Design review of a minibinder against a YCII-related protein

The target is the YCII-related domain-containing protein from Nostoc sphaeroides.

Target sequence: MSQLFAVVVATVREYYDYKNAHPEHDLNQLAWFREQYEKGTLLCCGPFFPHDGTGLWVIQAENLEAAQAIVNSSPRVRDGMLADSARVVKWEVHIGRDRFESVNR

Starting binder sequence: SKEEQEKIVKEIVDKVTSDPEEKKELAVALNKFIDESKNPEKAYEILREAADLGLAETLKSPEGLKQLLALANSS

In silico complex, binder last:
Amino acid sequence: MSQLFAVVVATVREYYDYKNAHPEHDLNQLAWFREQYEKGTLLCCGPFFPHDGTGLWVIQAENLEAAQAIVNSSPRVRDGMLADSARVVKWEVHIGRDRFESVNR
Amino acid sequence: SKEEQEKIVKEIVDKVTSDPEEKKELAVALNKFIDESKNPEKAYEILREAADLGLAETLKSPEGLKQLLALANSS
Repeated sequence: MSQLFAVVVATVREYYDYKNAHPEHDLNQLAWFREQYEKGTLLCCGPFFPHDGTGLWVIQAENLEAAQAIVNSSPRVRDGMLADSARVVKWEVHIGRDRFESVNR
Repeated sequence: SKEEQEKIVKEIVDKVTSDPEEKKELAVALNKFIDESKNPEKAYEILREAADLGLAETLKSPEGLKQLLALANSS
């Protein structure tokens, strides 16, 4: 039975300079998001407001180790652009489970 | 539909740039992008996601749009 994980992300200080020097980085990240979404492992993602490089990815995986492996496969991690403060935590939906029907059935 | 396409193109253009000349050029490029896509709904999603991710330079680049089109036309 798969579980939900909240991935509370933050980009590193160097991110804006890096993405300007490496325009493929965010394109690769978009391709990765789309791939995970089509597989069903990524349910949604987006930045927090105000935009300061932080955001939330909601993924489903069998366990924490699997969730971490998914996160580690992202261009954000592979290119060193995800800050050490980022966390992958199990997220239990106690109210609203039916809105995550493909995961909580 | 052509109306839905015009609405989405304007939405993205206004988000990406405030310069009137860039708006005109980008609108032409985005309409072409959607016209060349195999699936307009997926094309809309890809364009919105790119704009939301702050890929303004990618969206304004012919090379960038070609790469996004490949993504939109993949399964």

All structures and binding changes described here are computed predictions, not laboratory measurements.

Step 1. Binder proline 40, in helix 3, is changed to lysine. The starting design has no reliable placement on the target, so its contacts are unknown. The variant is predicted to leave the binder about as able to bind as before. It too lacks a reliable placement, and the starting sequence remains the working design.

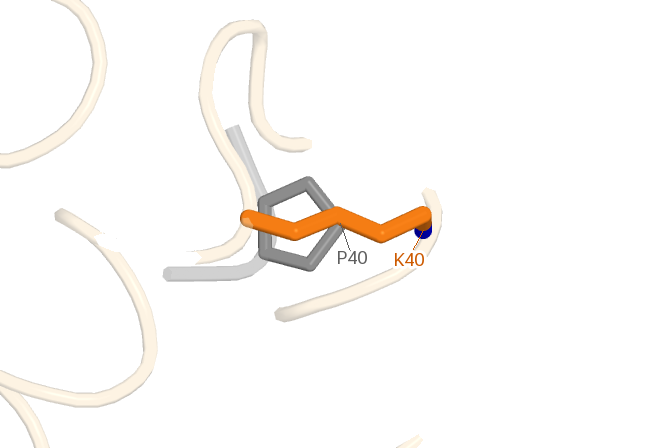
Proline 40 to lysine, with the old side chain gray and the new one orange; target residues, blue in close-ups, are too distant to appear. Only one of the repeated predictions is pictured each time, with dashes for its possible hydrogen bonds; some don't hold up in repeat predictions, and the text doesn't count them.

Step 2. Here lysine 42 to glutamate, a charge reversal in helix 3, is examined. Predicted binding is diminished by it. The binder still has no dependable position, so contacts cannot explain the loss, and the mutation is dropped.

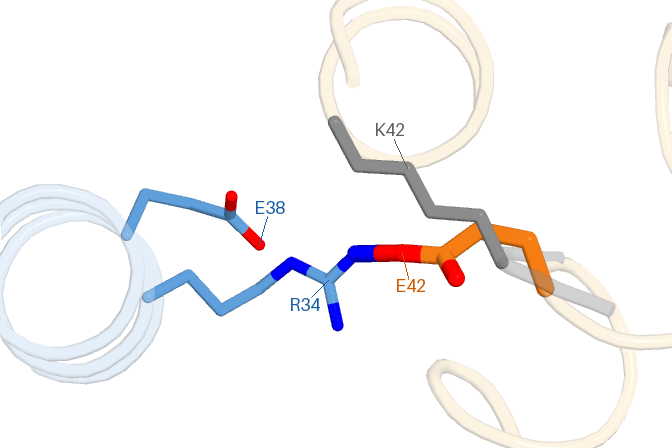
Lysine 42 to glutamate, with target Arg34 and Glu38.

Step 3. Once leucine 71 in helix 5 is changed to valine, the binder is modelled to bind more loosely. Its placement stays uncertain. Valine's poorer fit to helices may contribute, and Leu71 is kept.

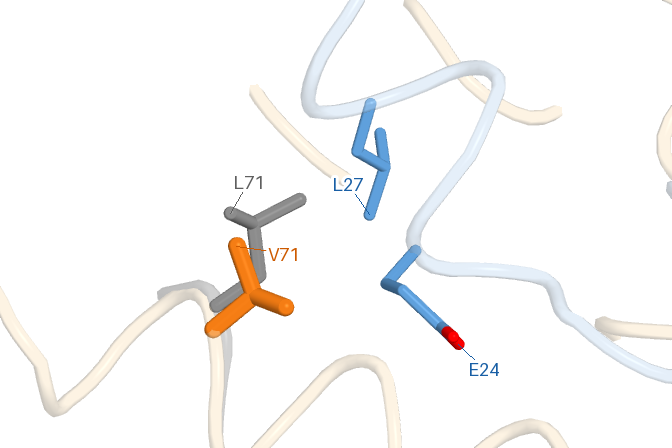
Leucine 71 to valine, with the old binder laid onto the new pose beside target Glu24 and Leu27.

Step 4. Changing glutamate 45 to lysine, isoleucine 46 to valine and alanine 50 to proline, all in helix 3, is expected to weaken binding. No clear interface emerges. Proline within a helix is a plausible cause, though it is not tested alone, and the set is discarded.

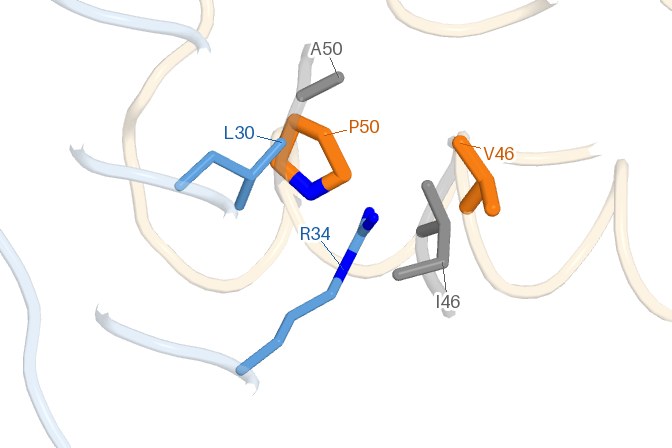
Isoleucine 46 to valine and alanine 50 to proline, with target Leu30 and Arg34.

Step 5. This variant combines glutamate 49 to aspartate in helix 3, leucine 55 to valine in the following loop and leucine 71 to tyrosine in helix 5. Its computed binding is weaker than that of the working design. There are no trustworthy contacts to explain why, and none of the mutations is kept.

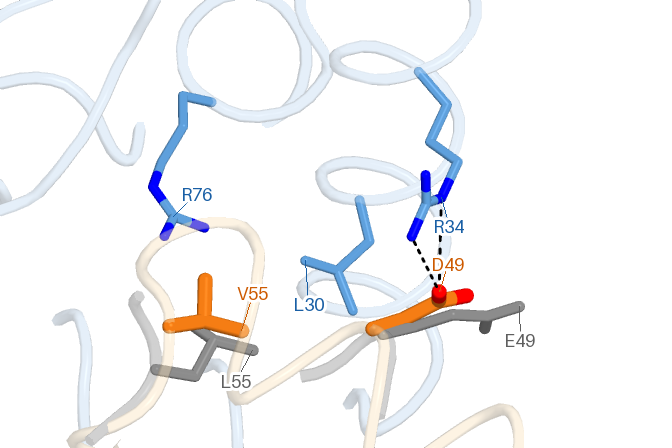
Leucine 55 to valine and glutamate 49 to aspartate, with the old binder laid onto the new pose beside target Leu30, Arg34 and Arg76.

Step 6. Alanine 50 to leucine, leucine 55 to phenylalanine and leucine 71 to methionine are together predicted to leave the binder less able to bind. These hydrophobic exchanges do not settle its position, and the working design stands.

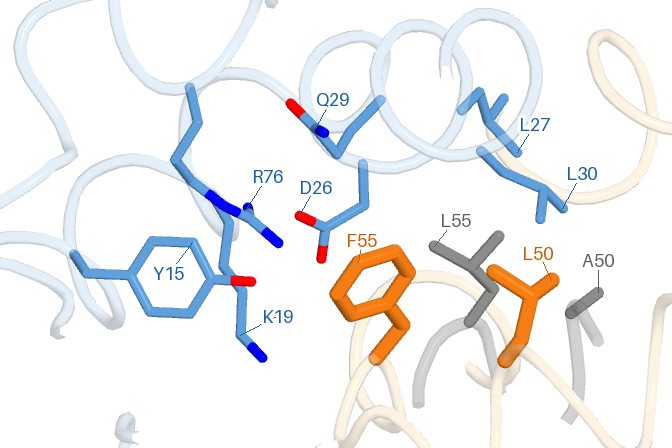
Leucine 55 to phenylalanine and alanine 50 to leucine, with target residues including Asp26, Leu27 and Leu30.

Step 7. Here isoleucine 46 to histidine, alanine 50 to glycine and leucine 55 to isoleucine are examined. Modelled binding is diminished. Glycine may loosen helix 3, but the pose remains unresolved and the cause is uncertain. All three are dropped.

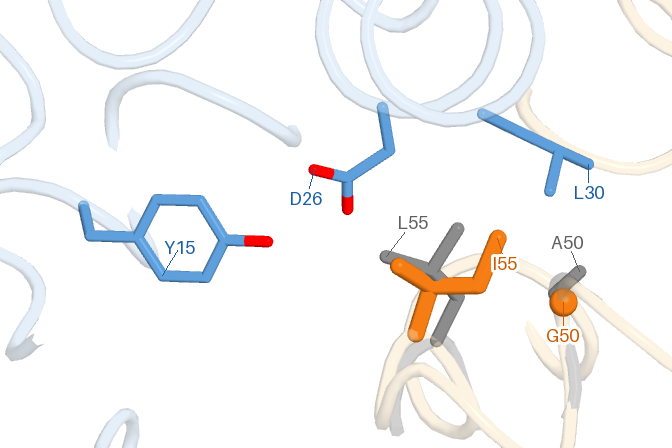
Leucine 55 to isoleucine and alanine 50 to glycine, with the old binder laid onto the new pose beside target Tyr15, Asp26 and Leu30.

Step 8. Once leucine 55 in the loop is changed to methionine and glutamate 57 in helix 4 to lysine, the binder is predicted to bind more tightly. A well-defined complex now appears. Met55 rests against target Asp26, Leu27 and Leu30, while Lys57 donates a hydrogen bond to the backbone of target Asn20. Flexible methionine probably adapts to the leucine patch while lysine secures its edge, although their contributions are not separated. Both enter the working design.

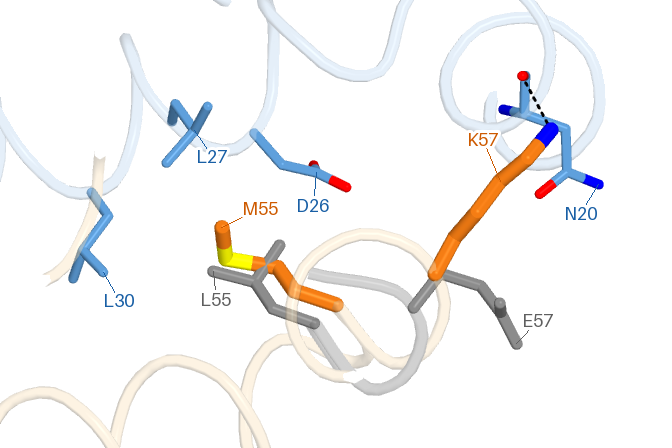
Leucine 55 to methionine and glutamate 57 to lysine, with target Asn20, Asp26, Leu27 and Leu30.

Step 9. Methionine 55 to alanine alters the loop residue lying against target Asp26, Leu27 and Leu30. It is expected to weaken binding greatly. The defined pose disappears, suggesting that a methyl group cannot cover this patch and that the longer side chain anchors the binder. Met55 stays.

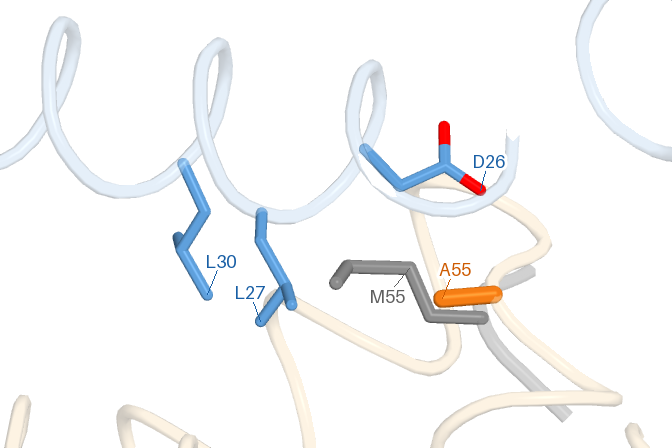
Methionine 55 to alanine, with target Asp26, Leu27 and Leu30.

Step 10. Leucine 53 to methionine is assessed in helix 3, where the leucine contacts target Leu30 and Phe33 and its backbone forms a hydrogen bond with target Lys19. Predicted binding is far stronger than that of the working design. Met53 keeps those interactions and also reaches target Asp26 and Gln29, although binder Thr58 loses touch with target Leu27. The longer, unbranched chain probably follows the target helix more closely. The mutation is carried forward.

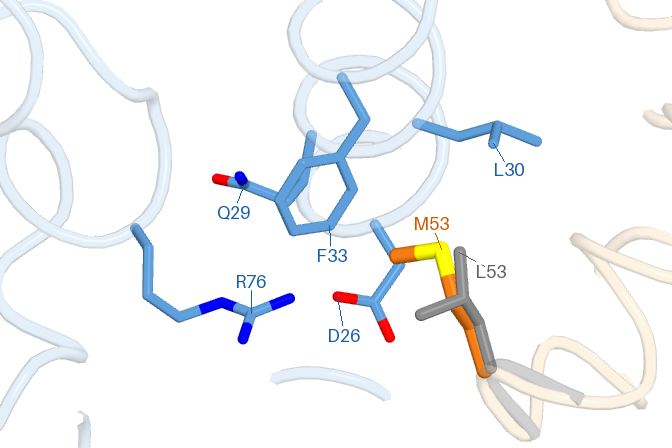
Leucine 53 to methionine, with target Asp26, Gln29, Leu30, Phe33 and Arg76.

Step 11. Lysine 42 to leucine and glutamate 45 to lysine are combined with glutamine 67 to phenylalanine in helix 5. Lys42 sits near the similarly charged target Arg34, Glu45 forms a salt bridge with that arginine, and Gln67 lies against target Leu27. The variant is predicted to be less able to bind. Leu42 only grazes Arg34, Lys45 makes no lasting contact, Phe67 stays on Leu27, and binder Leu71 leaves target Leu30. Losing the salt bridge may outweigh any relief of repulsion. The set is dropped.

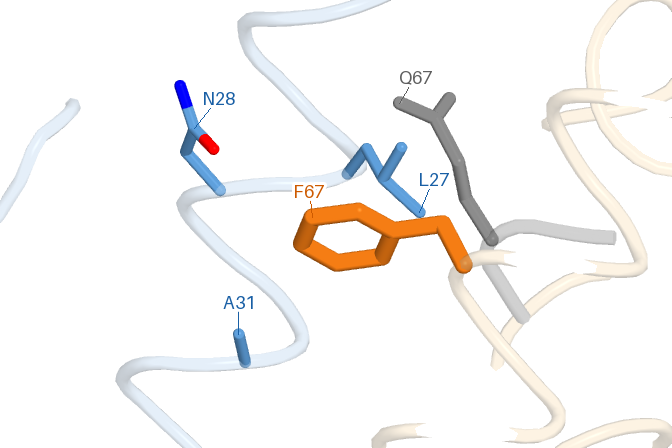
Glutamine 67 to phenylalanine, with target Leu27, Asn28 and Ala31.

Step 12. Here isoleucine 46 to lysine is examined, at a helix 3 position resting against target Arg34. Computed binding is sharply diminished, and the binder no longer has a reliable placement. Lysine may repel the arginine or disturb the binder's own packing. The mutation is not kept.

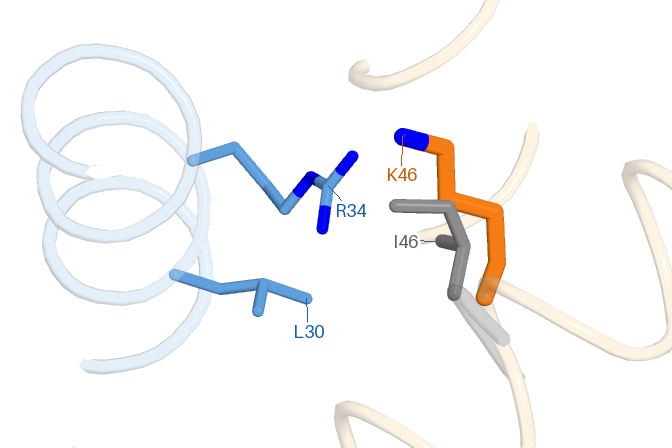
Isoleucine 46 to lysine, with target Leu30 and Arg34.

Step 13. Glutamate 49 to aspartate is paired with methionine 53 to tyrosine. Glu49 touches target Leu30 and forms a salt bridge with target Arg34, while Met53 spans target Asp26, Gln29, Leu30 and Phe33. With both mutations in place, the binder is modelled to bind far more loosely. Asp49 keeps the bridge but loses Leu30. Tyr53 retains Gln29 and Phe33 and gains a hydrogen bond to target Arg76, but gives up Asp26, Leu30 and the backbone bond to target Lys19. Uncovering Leu30 is a likely cost, and neither mutation is retained.

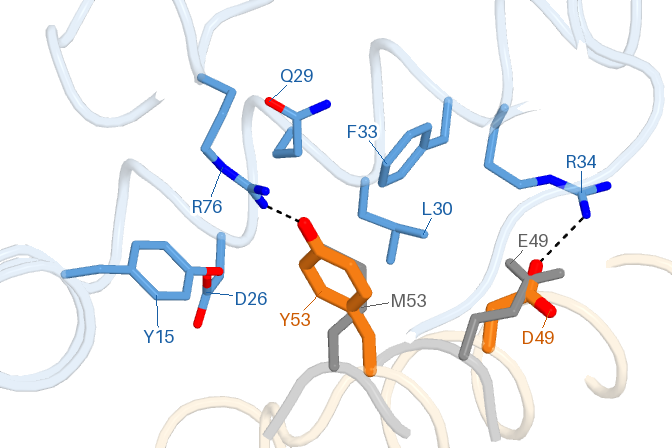
Methionine 53 to tyrosine and glutamate 49 to aspartate, with target residues including Leu30, Phe33, Arg34 and Arg76.

Step 14. Methionine 55 to asparagine and lysine 57 to glutamate alter, respectively, the residue on target Asp26, Leu27 and Leu30 and the one bonded to target Asn20. The pair is expected to weaken binding severely. The pose becomes uncertain, plausibly because polar asparagine suits the leucines poorly and glutamate cannot donate lysine's hydrogen bond. The working design is unchanged.

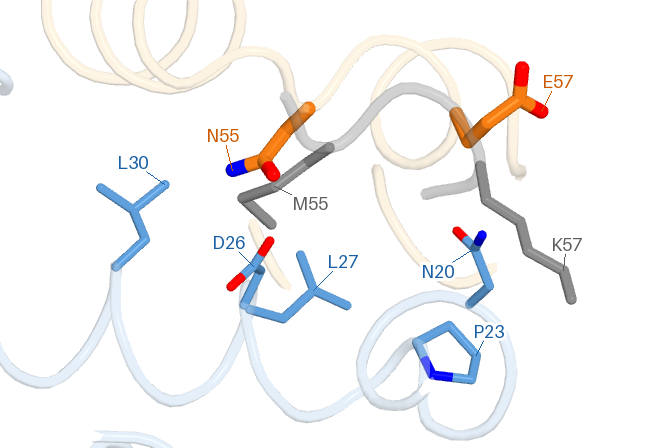
Methionine 55 to asparagine and lysine 57 to glutamate, with target Asn20, Pro23, Asp26, Leu27 and Leu30.

Step 15. Methionine 55 to leucine and lysine 57 to threonine are assessed at the same contact sites. Predicted binding is weaker than that of the working design. Leu55 holds target Asp26 and Leu30 but misses target Leu27, which binder Thr58 now touches. Thr57 has no stable partner, and binder Leu71 loses target Leu30. Leucine seems to preserve part of the anchor, while threonine is probably too short to reach target Asn20. Both are dropped.

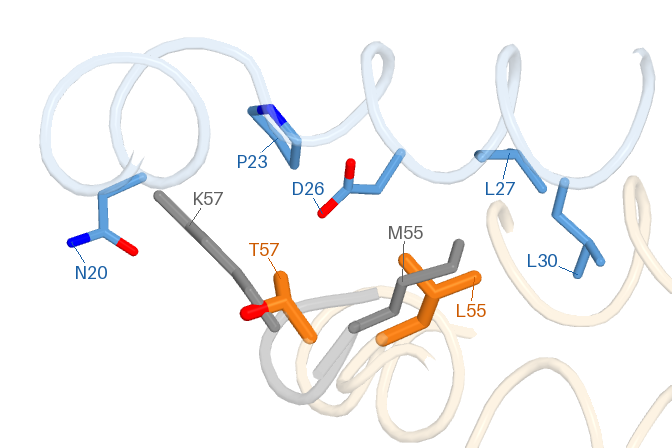
Methionine 55 to leucine and lysine 57 to threonine, with target Asn20, Pro23, Asp26, Leu27 and Leu30.

Step 16. The binder's phenylalanine 33 and isoleucine 34, in helix 2, and its isoleucine 46 are each changed to valine. Only Ile46 has a consistent target contact, with Arg34. The variant is predicted to leave the binder better able to bind. Val33 and Val34 stay off the interface, Val46 just brushes target Leu30 and Arg34, and binder Glu49 now packs against that arginine. A smaller residue 46 may make room for this pairing, though changes within the binder could also matter. All three join the working design.

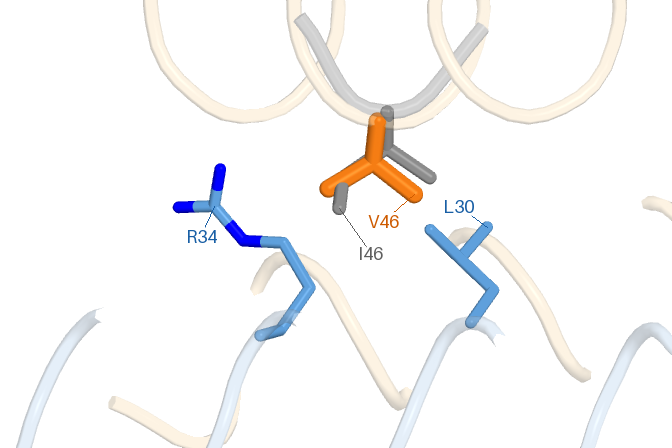
Isoleucine 46 to valine, with target Leu30 and Arg34.

Step 17. Here the binder's glutamine 5 to aspartate in helix 1 and leucine 30 to valine in helix 2 are examined. Neither original residue has a persistent target contact. Modelled binding is essentially unaffected, probably because the replacements also stay clear of the target. They are not carried forward.

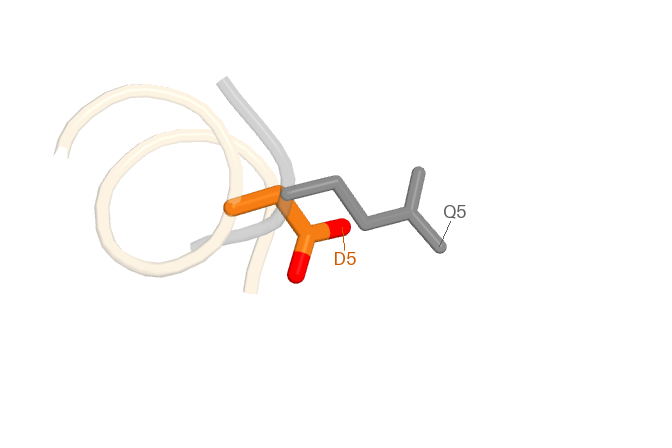
Glutamine 5 to aspartate, with no target residue near enough to draw.

Step 18. Valine 46 to isoleucine accompanies methionine 53 to asparagine. Val46 skims target Leu30 and Arg34, while Met53 covers target Asp26, Gln29, Leu30 and Phe33 and bonds through its backbone to target Lys19. Once both are changed, the binder is predicted to bind much more loosely. Ile46 makes the same faint contacts as valine, but Asn53 scarcely reaches Lys19 and Asp26. Lost packing at position 53 is therefore the likelier cause, and the pair is discarded.

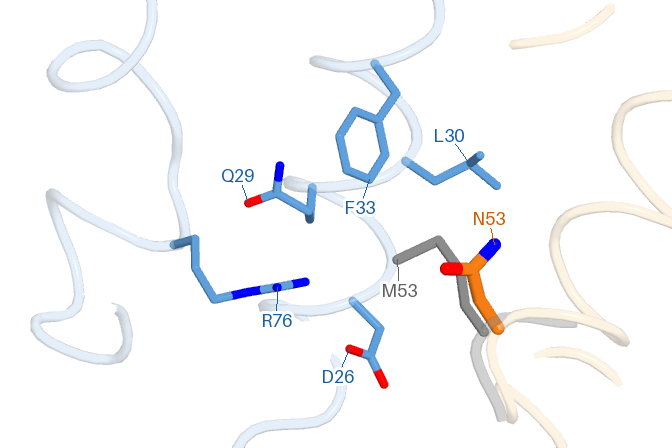
Methionine 53 to asparagine, with target Asp26, Gln29, Leu30, Phe33 and Arg76.

Step 19. Glutamate 49 to aspartate, lysine 57 to tyrosine and glutamine 67 to tyrosine come together. Glu49 packs and pairs with target Arg34, Lys57 engages target Asn20 and Pro23, and Gln67 meets target Leu27. The combination is expected to weaken binding. Asp49 keeps the salt bridge but shifts its packing to target Leu30. Tyr57 leans on Asn20 without the hydrogen bond or the Pro23 contact, and Tyr67 stays on Leu27. Binder Thr58 also reaches Leu27, and binder Lys42 is no longer close to Arg34. The lost Lys57 interactions may outweigh these gains, but no mutation is isolated, and none is kept.

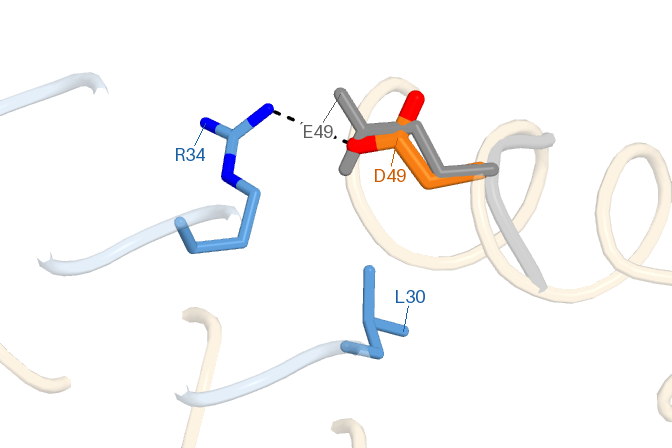
Glutamate 49 to aspartate, with target Leu30 and Arg34.

The best design is the working design from step 16, which carries Val33, Val34, Val46, Met53, Met55 and Lys57. It is predicted to bind far better than the start, with a confidently modelled interface.

Final binder sequence: SKEEQEKIVKEIVDKVTSDPEEKKELAVALNKVVDESKNPEKAYEVLREAADMGMAKTLKSPEGLKQLLALANSS

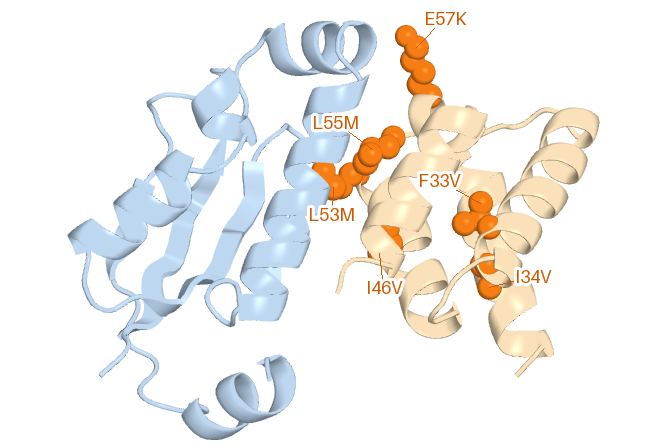
The final complex, with the target pale blue, the binder pale orange and side chains that differ from the start as orange spheres.

The predictions favor long, flexible, nonpolar side chains over the target's helical surface at Asp26, Leu27, Gln29, Leu30 and Phe33. Binder Met53 and Met55 provide these and have the clearest support, each from a single mutation. Helix 5 completes the cover, with binder Gln67 and Leu68 on target Leu27 and binder Leu71 on target Leu30, Ala31 and Arg34.

Around that patch, the predictions favor lysine at binder position 57 to reach the backbone of target Asn20, and glutamates at 45 and 49 to pair with target Arg34, beside a modest nonpolar residue at 46. These preferences rest mostly on combined mutations. Target Glu38 forms a salt bridge with binder Lys42 and touches binder Ser75. The predictions argue against alanine at 55 and lysine at 46 and, less directly, against asparagine at 53 or 55, tyrosine at 53, aspartate at 49, and proline or glycine at 50.